# A nanobody against a Fournierella YbjN domain-containing protein

The target is a YbjN domain-containing protein from Fournierella: MFFFKKEDPPPPRREYFGTGQTTRQRVFRMVADRLEALGYQCSKNPEEFFLFFPVERAAGRYDIIWRVTDKHVTVVTLSPFTVSGCPREDVVLLCSLANARLLNGTFYADPEGDRVMVSVTQRVFSTLQFGEKTIDYLLETLLARLDCRYMRSLESLCKGYTTLAQELDKLNGEG

The starting nanobody, numbered sequentially rather than by an antibody scheme: EVQLVESGGGLVQAGGSLRLSCVASGIILKDHVLAWYRQPPGNERDWVATIWVSLIDYADSVKGRFTVSRDNAKNTLYLQMNSLEPEDTATYYCWDYQSKIWGQGTLVTVSS

Structure prediction before any mutation:
């Protein structure tokens, strides 16, 4: 019984216009190359403009997903803990608090599921304005959010260790 | 064991609509990067759309006509296909990026 296909999906044959790579294709290659140079073993398909790799952080294992569109680069992940045992409104409130206080690195309740979602997005105007420092910034910002006080509060609340009131006191008080 | 099972294919006339389903077992579908691909007769597989959570990308050839959605309670991915053209004739597959599993495919035939 065979459960796994070993090949990535084939690239689209003729969806590309012109003789050179698009900006989107160049940006994706730059992201993939930089992440591999940093030592990440990425699962990727250039045709899908997605790649991902796992990391281990304080709350557990995260799959870090990079998504390249025509105009943006987004790095995004889901929490390894669920929010199903916690009122969704409490999660939304903590995410809203985090978002009100952080410049980049957005927290939100997954609208289709039961996990906290974190993303960092950058507009890309051209490859002249996009490079390794931008890629490093996006990655480092996302990773910092996984271990920050807001993520710790979300984990504690969702695992039943604390109440919303207790977490709000921590985050609004001496923290 | 991970399985993806497509259904809903069939014969439809040009301009018509069809909804494909991909039922997953062995994974929690909402946590995965999923894609629809299609293989026209005698051709290679072409990418159609990718979904992760609420983030969705479409191939240019289907934008505005096809919509991906998900029912988490049924662990099912959908592809709503509107304004179908004969060029949409293909076997449609769902793909799970994390497990690297294809479904068996469902055939869509669009007559003129």
């Amino acid at each position: 019984m065979f459960f796994f296909k070993k090949e990535d999906p084939p690239p689209p044959r003729r969806e590309y216009f012109g003789t050179g790579q698009t900006t989107r294709q160049r940006v994706f290659r730059m992201v993939a190359d930089r992440l591999e140079a940093l030592g990440y073993q990425c699962s990727k398909n250039p045709e899908e403009f997605f790649l991902f790799f796992p990391v281990e952080r304080a709350a557990g294992r995260y799959d870090i997903i990079w998504r390249v569109t025509d105009k943006h680069v987004t790095v995004v992940t889901l929490s390894p803990f669920t929010v199903s045992g916690c009122p969704r409104e409490d999660v939304v409130l903590l995410c809203s608090l985090a978002n009100a206080r952080l410049l980049n690195g957005t927290f939100y309740a997954d609208p289709e599921g039961d996990r906290v979602m974190v993303s960092v997005t950058q507009r890309v105007f051209s490859t002249l304005q996009f490079g390794e420092k931008t890629i490093d910034y996006l990655l480092e910002t996302l990773l910092a959010r996984l271990d920050c006080r807001y993520m710790r509060s979300l984990e504690s609340l969702c695992k039943g260790y604390t109440t919303l009131a207790q977490e709000l006191d921590k985050l609004n008080g001496e923290g | 064991e991970v399985q993806l099972v497509e259904s809903g294919g069939g014969l439809v006339q040009a301009g018509g609509s069809l909804r494909l389903s991909c039922v997953a077992s062995g994974i929690i579908l909402k946590d995965h990067v999923l894609a629809w691909y299609r293989q026209p007769p005698g051709n290679e597989r072409d990418w159609v759309a990718t979904i992760w959570v609420s983030l969705i990308d479409y191939a240019d050839s289907v934008k505005g006509r096809f919509t991906v959605s998900r029912d988490n309670a049924k662990n099912t991915l959908y592809l709503q296909m509107n304004s179908l053209e004969p060029e949409d004739t293909a076997t449609y597959y769902c793909w799970d990026y994390q497990s690297k599993i294809w479904g068996q495919g469902t055939l869509v035939t669009v007559s003129s």

Nothing here is measured; every structure and every effect on binding is a prediction.

## CDR2 and the target's sheet

Trial 1 combines S54Y and I56Q. Binder Ser54 has no consistent partner, and Ile56 makes a backbone hydrogen bond with target Arg67. Bearing these mutations, the binder is predicted to bind about as strongly as before, so neither is kept. Tyr54 rests against target Glu112, and Gln56 preserves the hydrogen bond, which needs no particular side chain.

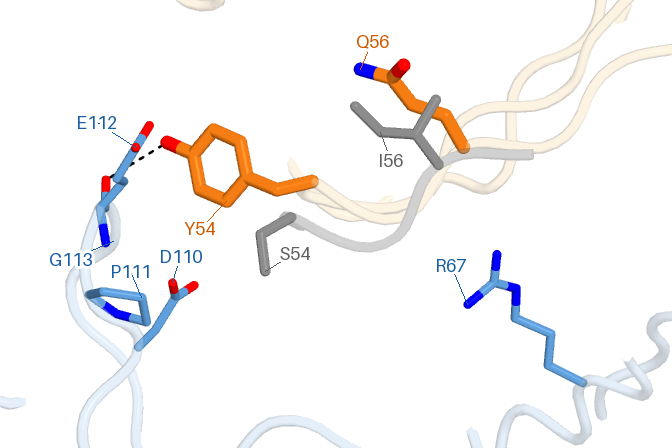
S54Y and I56Q near target Arg67 and Glu112, with old side chains gray, new ones orange and target residues blue. Here and below, any dashes link polar atoms that lie close in one sampled model; only those that persist from model to model count as bonds in the text.

Trial 2 makes T50N, changing a threonine that lies against target Phe50. Predicted affinity holds steady, and the starting design remains the running best. The binder repositions, with Asn50 only grazing target Glu48 and Phe50, so the threonine's contact seems dispensable here.

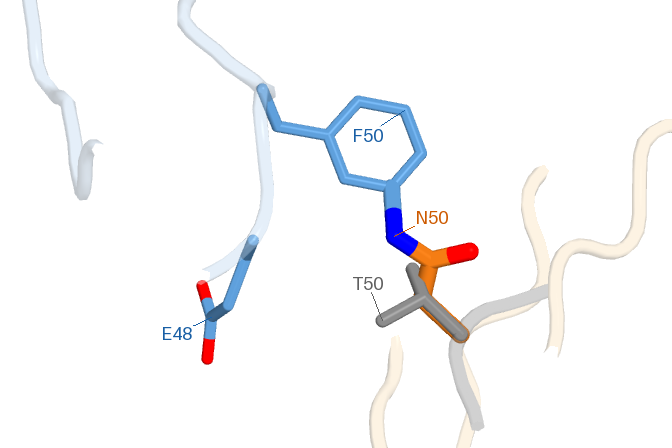
T50N beside target Glu48 and Phe50.

Trial 3 pairs W52L with V53A. Binder Trp52 covers target Ile65, Val76, Thr77, Leu78 and Met117, and Val53 shares the last two. This variant is expected to bind less tightly and is dropped. No reliable complex emerges. Shrinking both side chains probably leaves this hydrophobic patch poorly covered, though their effects cannot be separated.

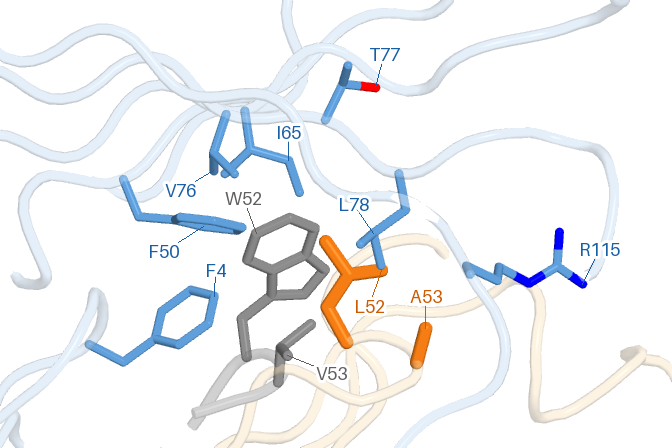
W52L and V53A by target Ile65, Val76 and Leu78.

## The target's acidic loop and Arg67

Trial 4 introduces K30S and K100Q. Binder Lys30 forms a salt bridge with target Asp114, while Lys100 has no regular contact. Computed affinity stays level, and the running best is unchanged. In an altered pose, Ser30 brushes target Leu78 and Gln100 brushes target Ser43. The lost bridge apparently contributes little, as is common for exposed ion pairs.

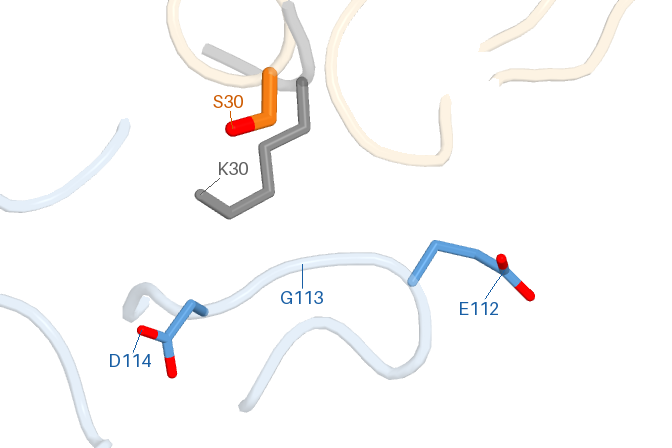
K30S near target Glu112, Gly113 and Asp114.

Trial 5 brings together K30N, V53R, L55D and W95M. Binder Lys30 pairs with target Asp114, Val53 touches target Leu78 and Met117, Leu55 leans on target Arg67, and Trp95 on target Pro9. On this prediction binding is stronger, and the variant becomes the running best.

Arg53 retains the Leu78 contact, lies along target Glu112 and forms a salt bridge with target Asp110, while Asp55 forms one with Arg67. Asn30 hydrogen-bonds to the Glu112 backbone, and Met95 sits free of the target. Unmutated Ser54 gains hydrogen bonds to Glu112, and binder Asp31 reaches Leu78. Matching charges on both sides of CDR2 is a plausible explanation, but no single mutation can take the credit.

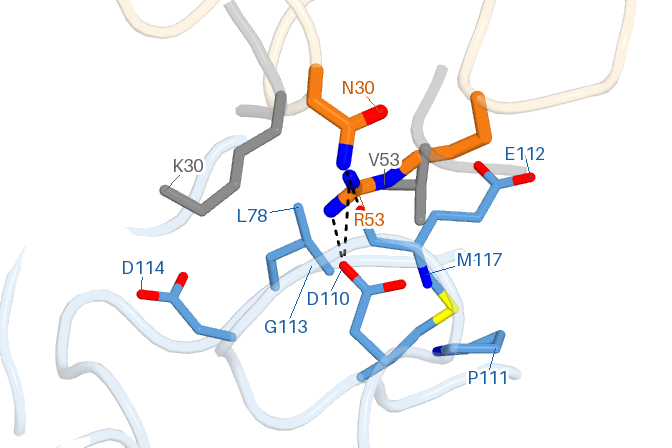
V53R and K30N near target Leu78, Asp110, Glu112 and Asp114.

Trial 6 applies S54E and D55G to the residues that now bond with target Glu112 and Arg67, respectively. Bearing both, the binder is predicted to bind far less strongly, and they are discarded. The complex cannot be modelled with confidence. Glu54 would probably face a like charge at Glu112, and glycine offers Arg67 no counter-charge.

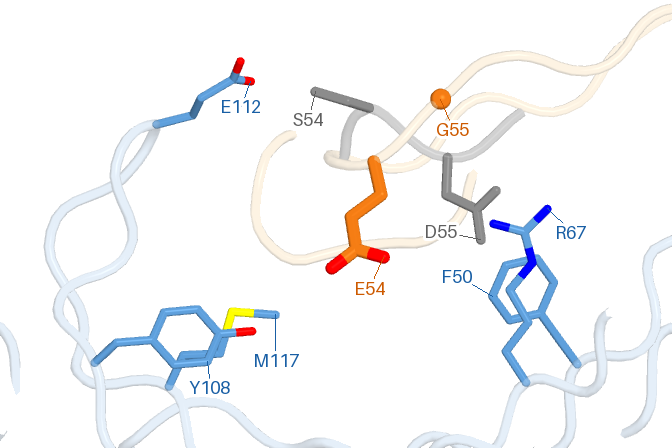
S54E and D55G near target Arg67 and Glu112.

## CDR3 and the neighbouring strands

Trial 7 makes I101R, at a binder position with no persistent target contact. Predicted affinity falls, so isoleucine stays. Arg101 finds no partner either, and the contacts do not explain the loss.

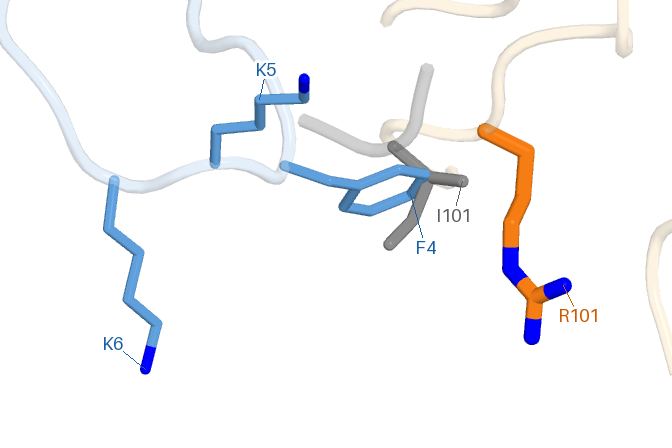
I101R with target Phe4, Lys5 and Lys6.

Trial 8 makes S99R, replacing another residue without a regular partner. This variant is expected to bind more tightly and becomes the running best. Arg99 forms a salt bridge with target Asp63, although it also lies against the like-charged target Arg61. As the binder resettles, its Val33 reaches target Phe52 and its Tyr97 engages target Ser43 and Lys44, while its Asp57 loses a bridge to target Arg24. The gain may owe as much to this reseating as to the new ion pair.

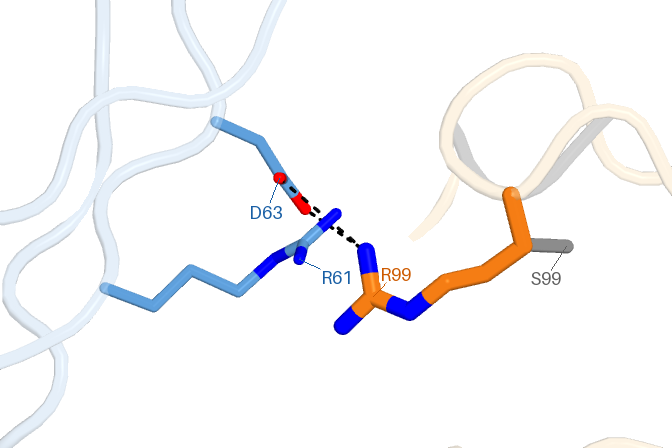
S99R near target Arg61 and Asp63, with the old binder laid onto the new pose.

Trial 9 combines T50N and Q98N. Binder Thr50 now hydrogen-bonds to target Asn45, and Gln98 touches target Phe52 and bonds to target Asp63. Computed affinity sinks below the running best, and the pair is dropped. Both asparagines keep those contacts, and Asn98 adds a backbone hydrogen bond with target Arg61. However, the binder moves, parting its Val33 from Phe52 and its Tyr97 from target Lys44. That lost packing may outweigh the added bond.

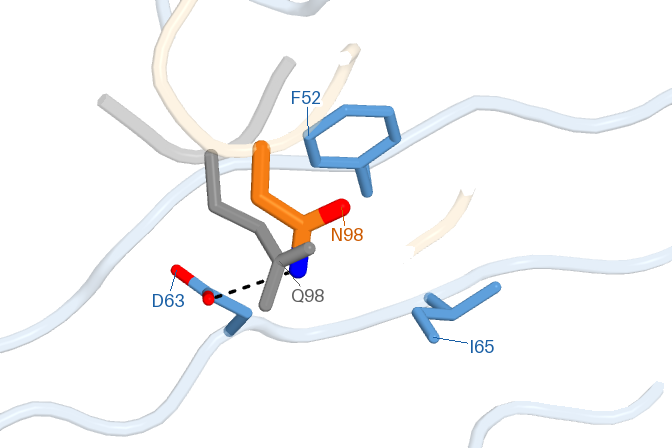
Q98N beside target Phe52, Asp63 and Ile65.

## CDR1 and the surface around target Glu48

Trial 10 introduces D31Y and Y97S. Binder Asp31 touches target Leu78 and pairs with target Arg115; Tyr97 lies across target Lys44, Asn45 and Phe52, with hydrogen bonds to target Ser43 and Asn45. The prediction is for stronger binding, making this the running best.

Tyr31 spreads over Leu78, Gly113 and Arg115 of the target and hydrogen-bonds to both the backbone and side chain of its Asp114. Ser97 keeps contact with Asn45 and Phe52 and bonds to target Glu48. With the binder reoriented, its Tyr37 and Thr50 also bond to Glu48, though Thr50 releases Asn45 and Ser54 loses its bonds to target Glu112. The smaller residue 97 may let hydroxyls gather around Glu48 while tyrosine fits the loop, but the two effects are not separated.

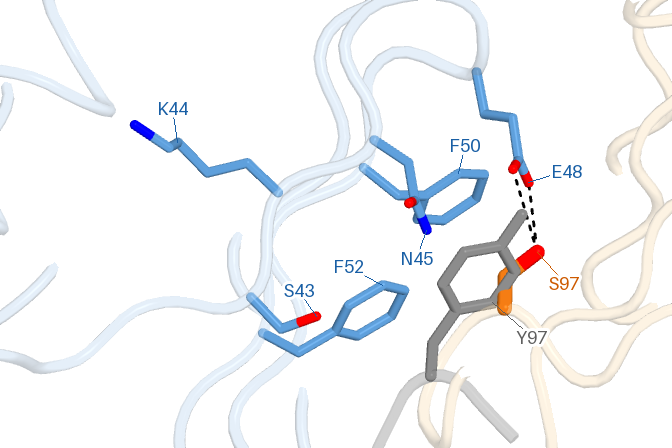
Y97S among target Asn45, Glu48 and Phe52.

## CDR2's charged residues and their surroundings

Trial 11 makes Y31H, A35H, D55G and D57N. Binder Tyr31 holds the target's Asp114 loop, Ala35 skims target Glu48, Asp55 pairs with target Arg67, and Asp57 with both Arg67 and target Arg24. Bearing all four mutations, the binder is predicted to bind far less strongly, and none is kept. No dependable pose results. Removing both acids opposite the arginines is a likely cause, though either histidine could contribute.

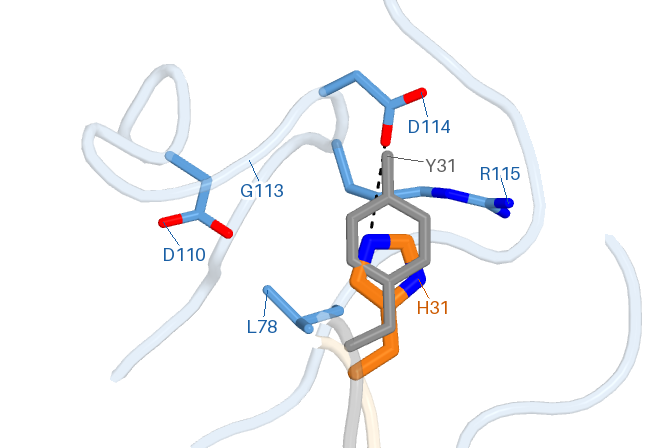
Y31H near target Leu78, Asp114 and Arg115.

Trial 12 combines N30V, A35S, T50G and D55Y. Binder Asn30 bonds to the backbone of target Glu112, Ala35 skims target Glu48, Thr50 bonds to Glu48 and touches target Phe50, and Asp55 pairs with target Arg67. Predicted affinity falls steeply, so the running best stands. Val30 and Tyr55 touch the same partners without the polar bonds, and Ser35 and Gly50 make only glancing contact. Binder Tyr37 also loses Glu48, and Asp57 loses target Arg24. A new bond from Ser97 to target Asn45 seems too little to offset these losses.

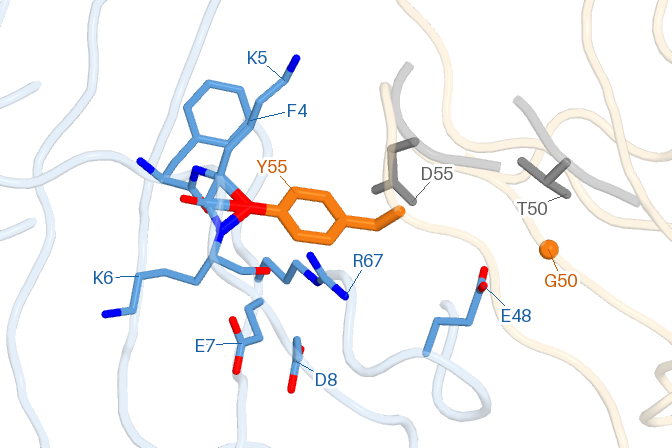
D55Y and T50G with target Arg67 and Glu48.

Trial 13 makes R53K, D55Q, D57L and S97K. Binder Arg53 pairs with target Asp110, the two aspartates with the target arginines, and Ser97 bonds to target Asn45 and Glu48. This variant is expected to bind far less tightly and is dropped. Its position on the target is uncertain. Both acids are again gone, and lysine may be too long for the serine's place, despite the nearby glutamate.

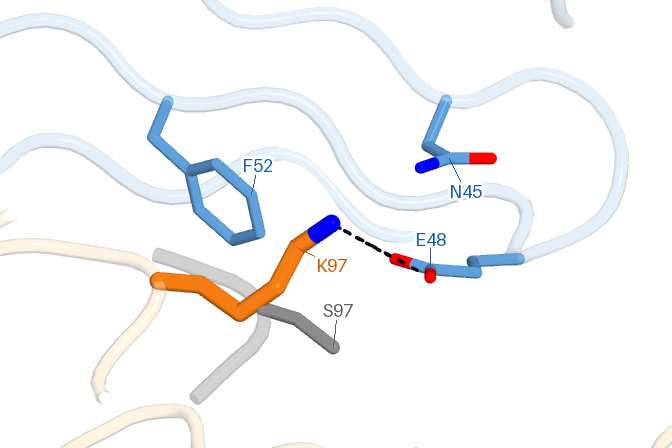
S97K by target Asn45, Glu48 and Phe52.

## Binder position 31 and the hydrophobic patch

Trial 14 introduces Y31V, S54T, D55G and Q98W. Binder Tyr31 holds the Asp114 loop, Ser54 brushes target Glu112, Asp55 pairs with target Arg67, and Gln98 lies on target Phe52 and Ile65. Computed affinity sinks far below the running best, and the set is discarded. In a displaced pose, Trp98 adds target Asp63 and Thr54 meets target Met117, but Val31 and Gly55 scarcely reach the target, and Asn30 loses its hydrogen bond. The extra packing apparently cannot replace the polar anchors.

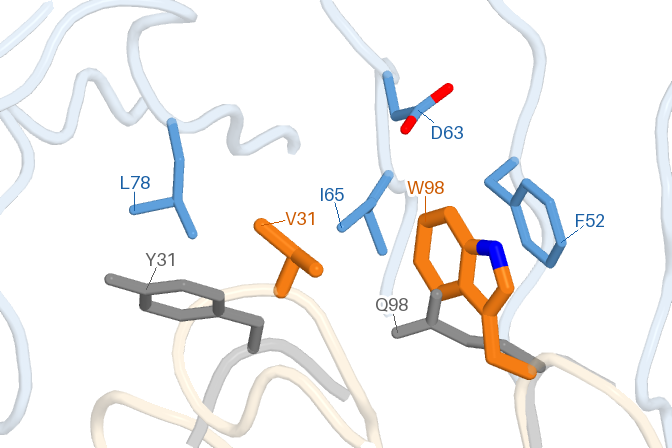
Q98W and Y31V near target Phe52, Ile65 and Leu78, with the old binder laid onto the new pose.

Trial 15 makes Y31W alone, replacing the tyrosine that touches target Leu78, Gly113 and Arg115 and bonds to Asp114. On this prediction binding is weaker, so tyrosine stays. Trp31 lies instead on target Ile65, Val76, Thr77 and Leu78. Its greater bulk and lack of a hydroxyl probably suit the loop less well.

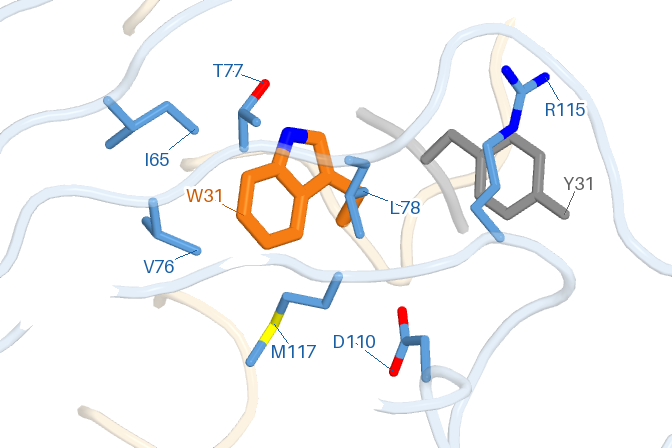
Y31W among target Ile65, Val76, Leu78 and Arg115.

Trial 16 pairs Y31W with M95D, changing that same tyrosine and a methionine that just reaches target Glu48. Bearing both, the binder is predicted to bind far less strongly, and they are dropped. Trp31 again occupies the hydrophobic patch, and Asp95 has no partner. The binder shifts, losing Tyr37's packing and Thr50's hydrogen bond with Glu48, and Ser97's bond with target Asn45. Since Y31W alone costs less, M95D appears to add harm, perhaps by repelling Glu48.

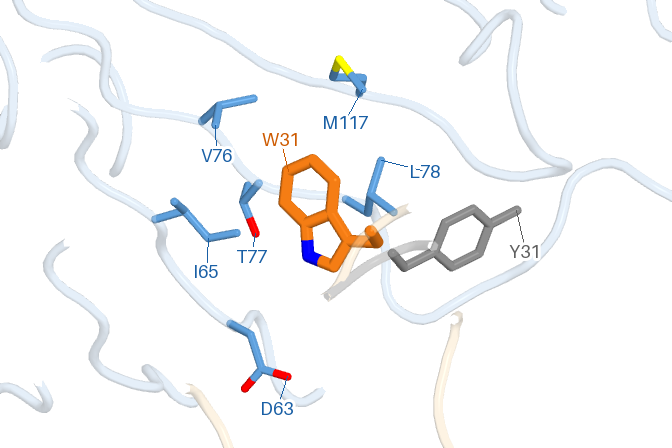
Y31W near target Ile65, Leu78 and Met117, with the old binder laid onto the new pose.

## The interface as a whole

The best design comes from trial 10 and carries K30N, D31Y, V53R, L55D, W95M, Y97S and S99R. It is predicted to bind far more strongly than the starting nanobody, with a confidently modelled interface.

Its sequence is: EVQLVESGGGLVQAGGSLRLSCVASGIILNYHVLAWYRQPPGNERDWVATIWRSDIDYADSVKGRFTVSRDNAKNTLYLQMNSLEPEDTATYYCMDSQRKIWGQGTLVTVSS

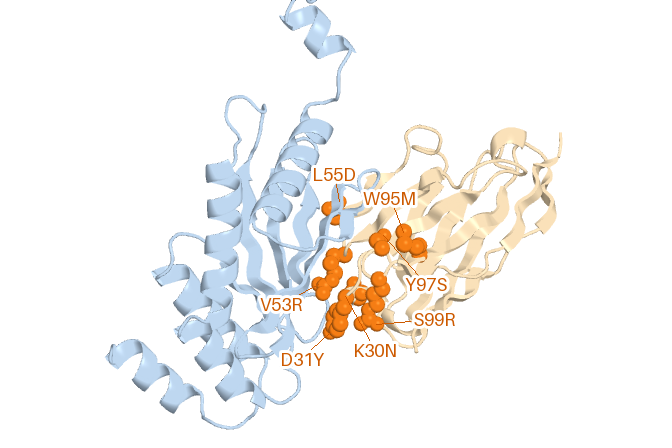
The final complex, with the target pale blue, the binder pale orange and side chains that differ from the start as orange spheres.

The predictions favor a hydrophobic centre edged with matched polar groups. Binder Val33, Trp52 and Gln98 cover the target's Phe50, Phe52 and Ile65. The target's acidic loop suits tyrosine at binder position 31, arginine at 53 and a hydrogen-bonding residue at 30, with framework Arg70 also pairing with target Glu112. Target Arg24 and Arg67 suit aspartates at 55 and 57, while target Glu48 accepts the hydroxyls of Tyr37, Thr50 and Ser97. Arginine is favored at 99, although its bridge to target Asp63 is not among the final contacts.

The predictions disfavor tryptophan at 31, aspartate at 95, arginine at 101 and shrinking the side chains at 52 and 53 together. Every variant that gives up Asp55 is predicted to bind far more weakly, although each also carries other mutations.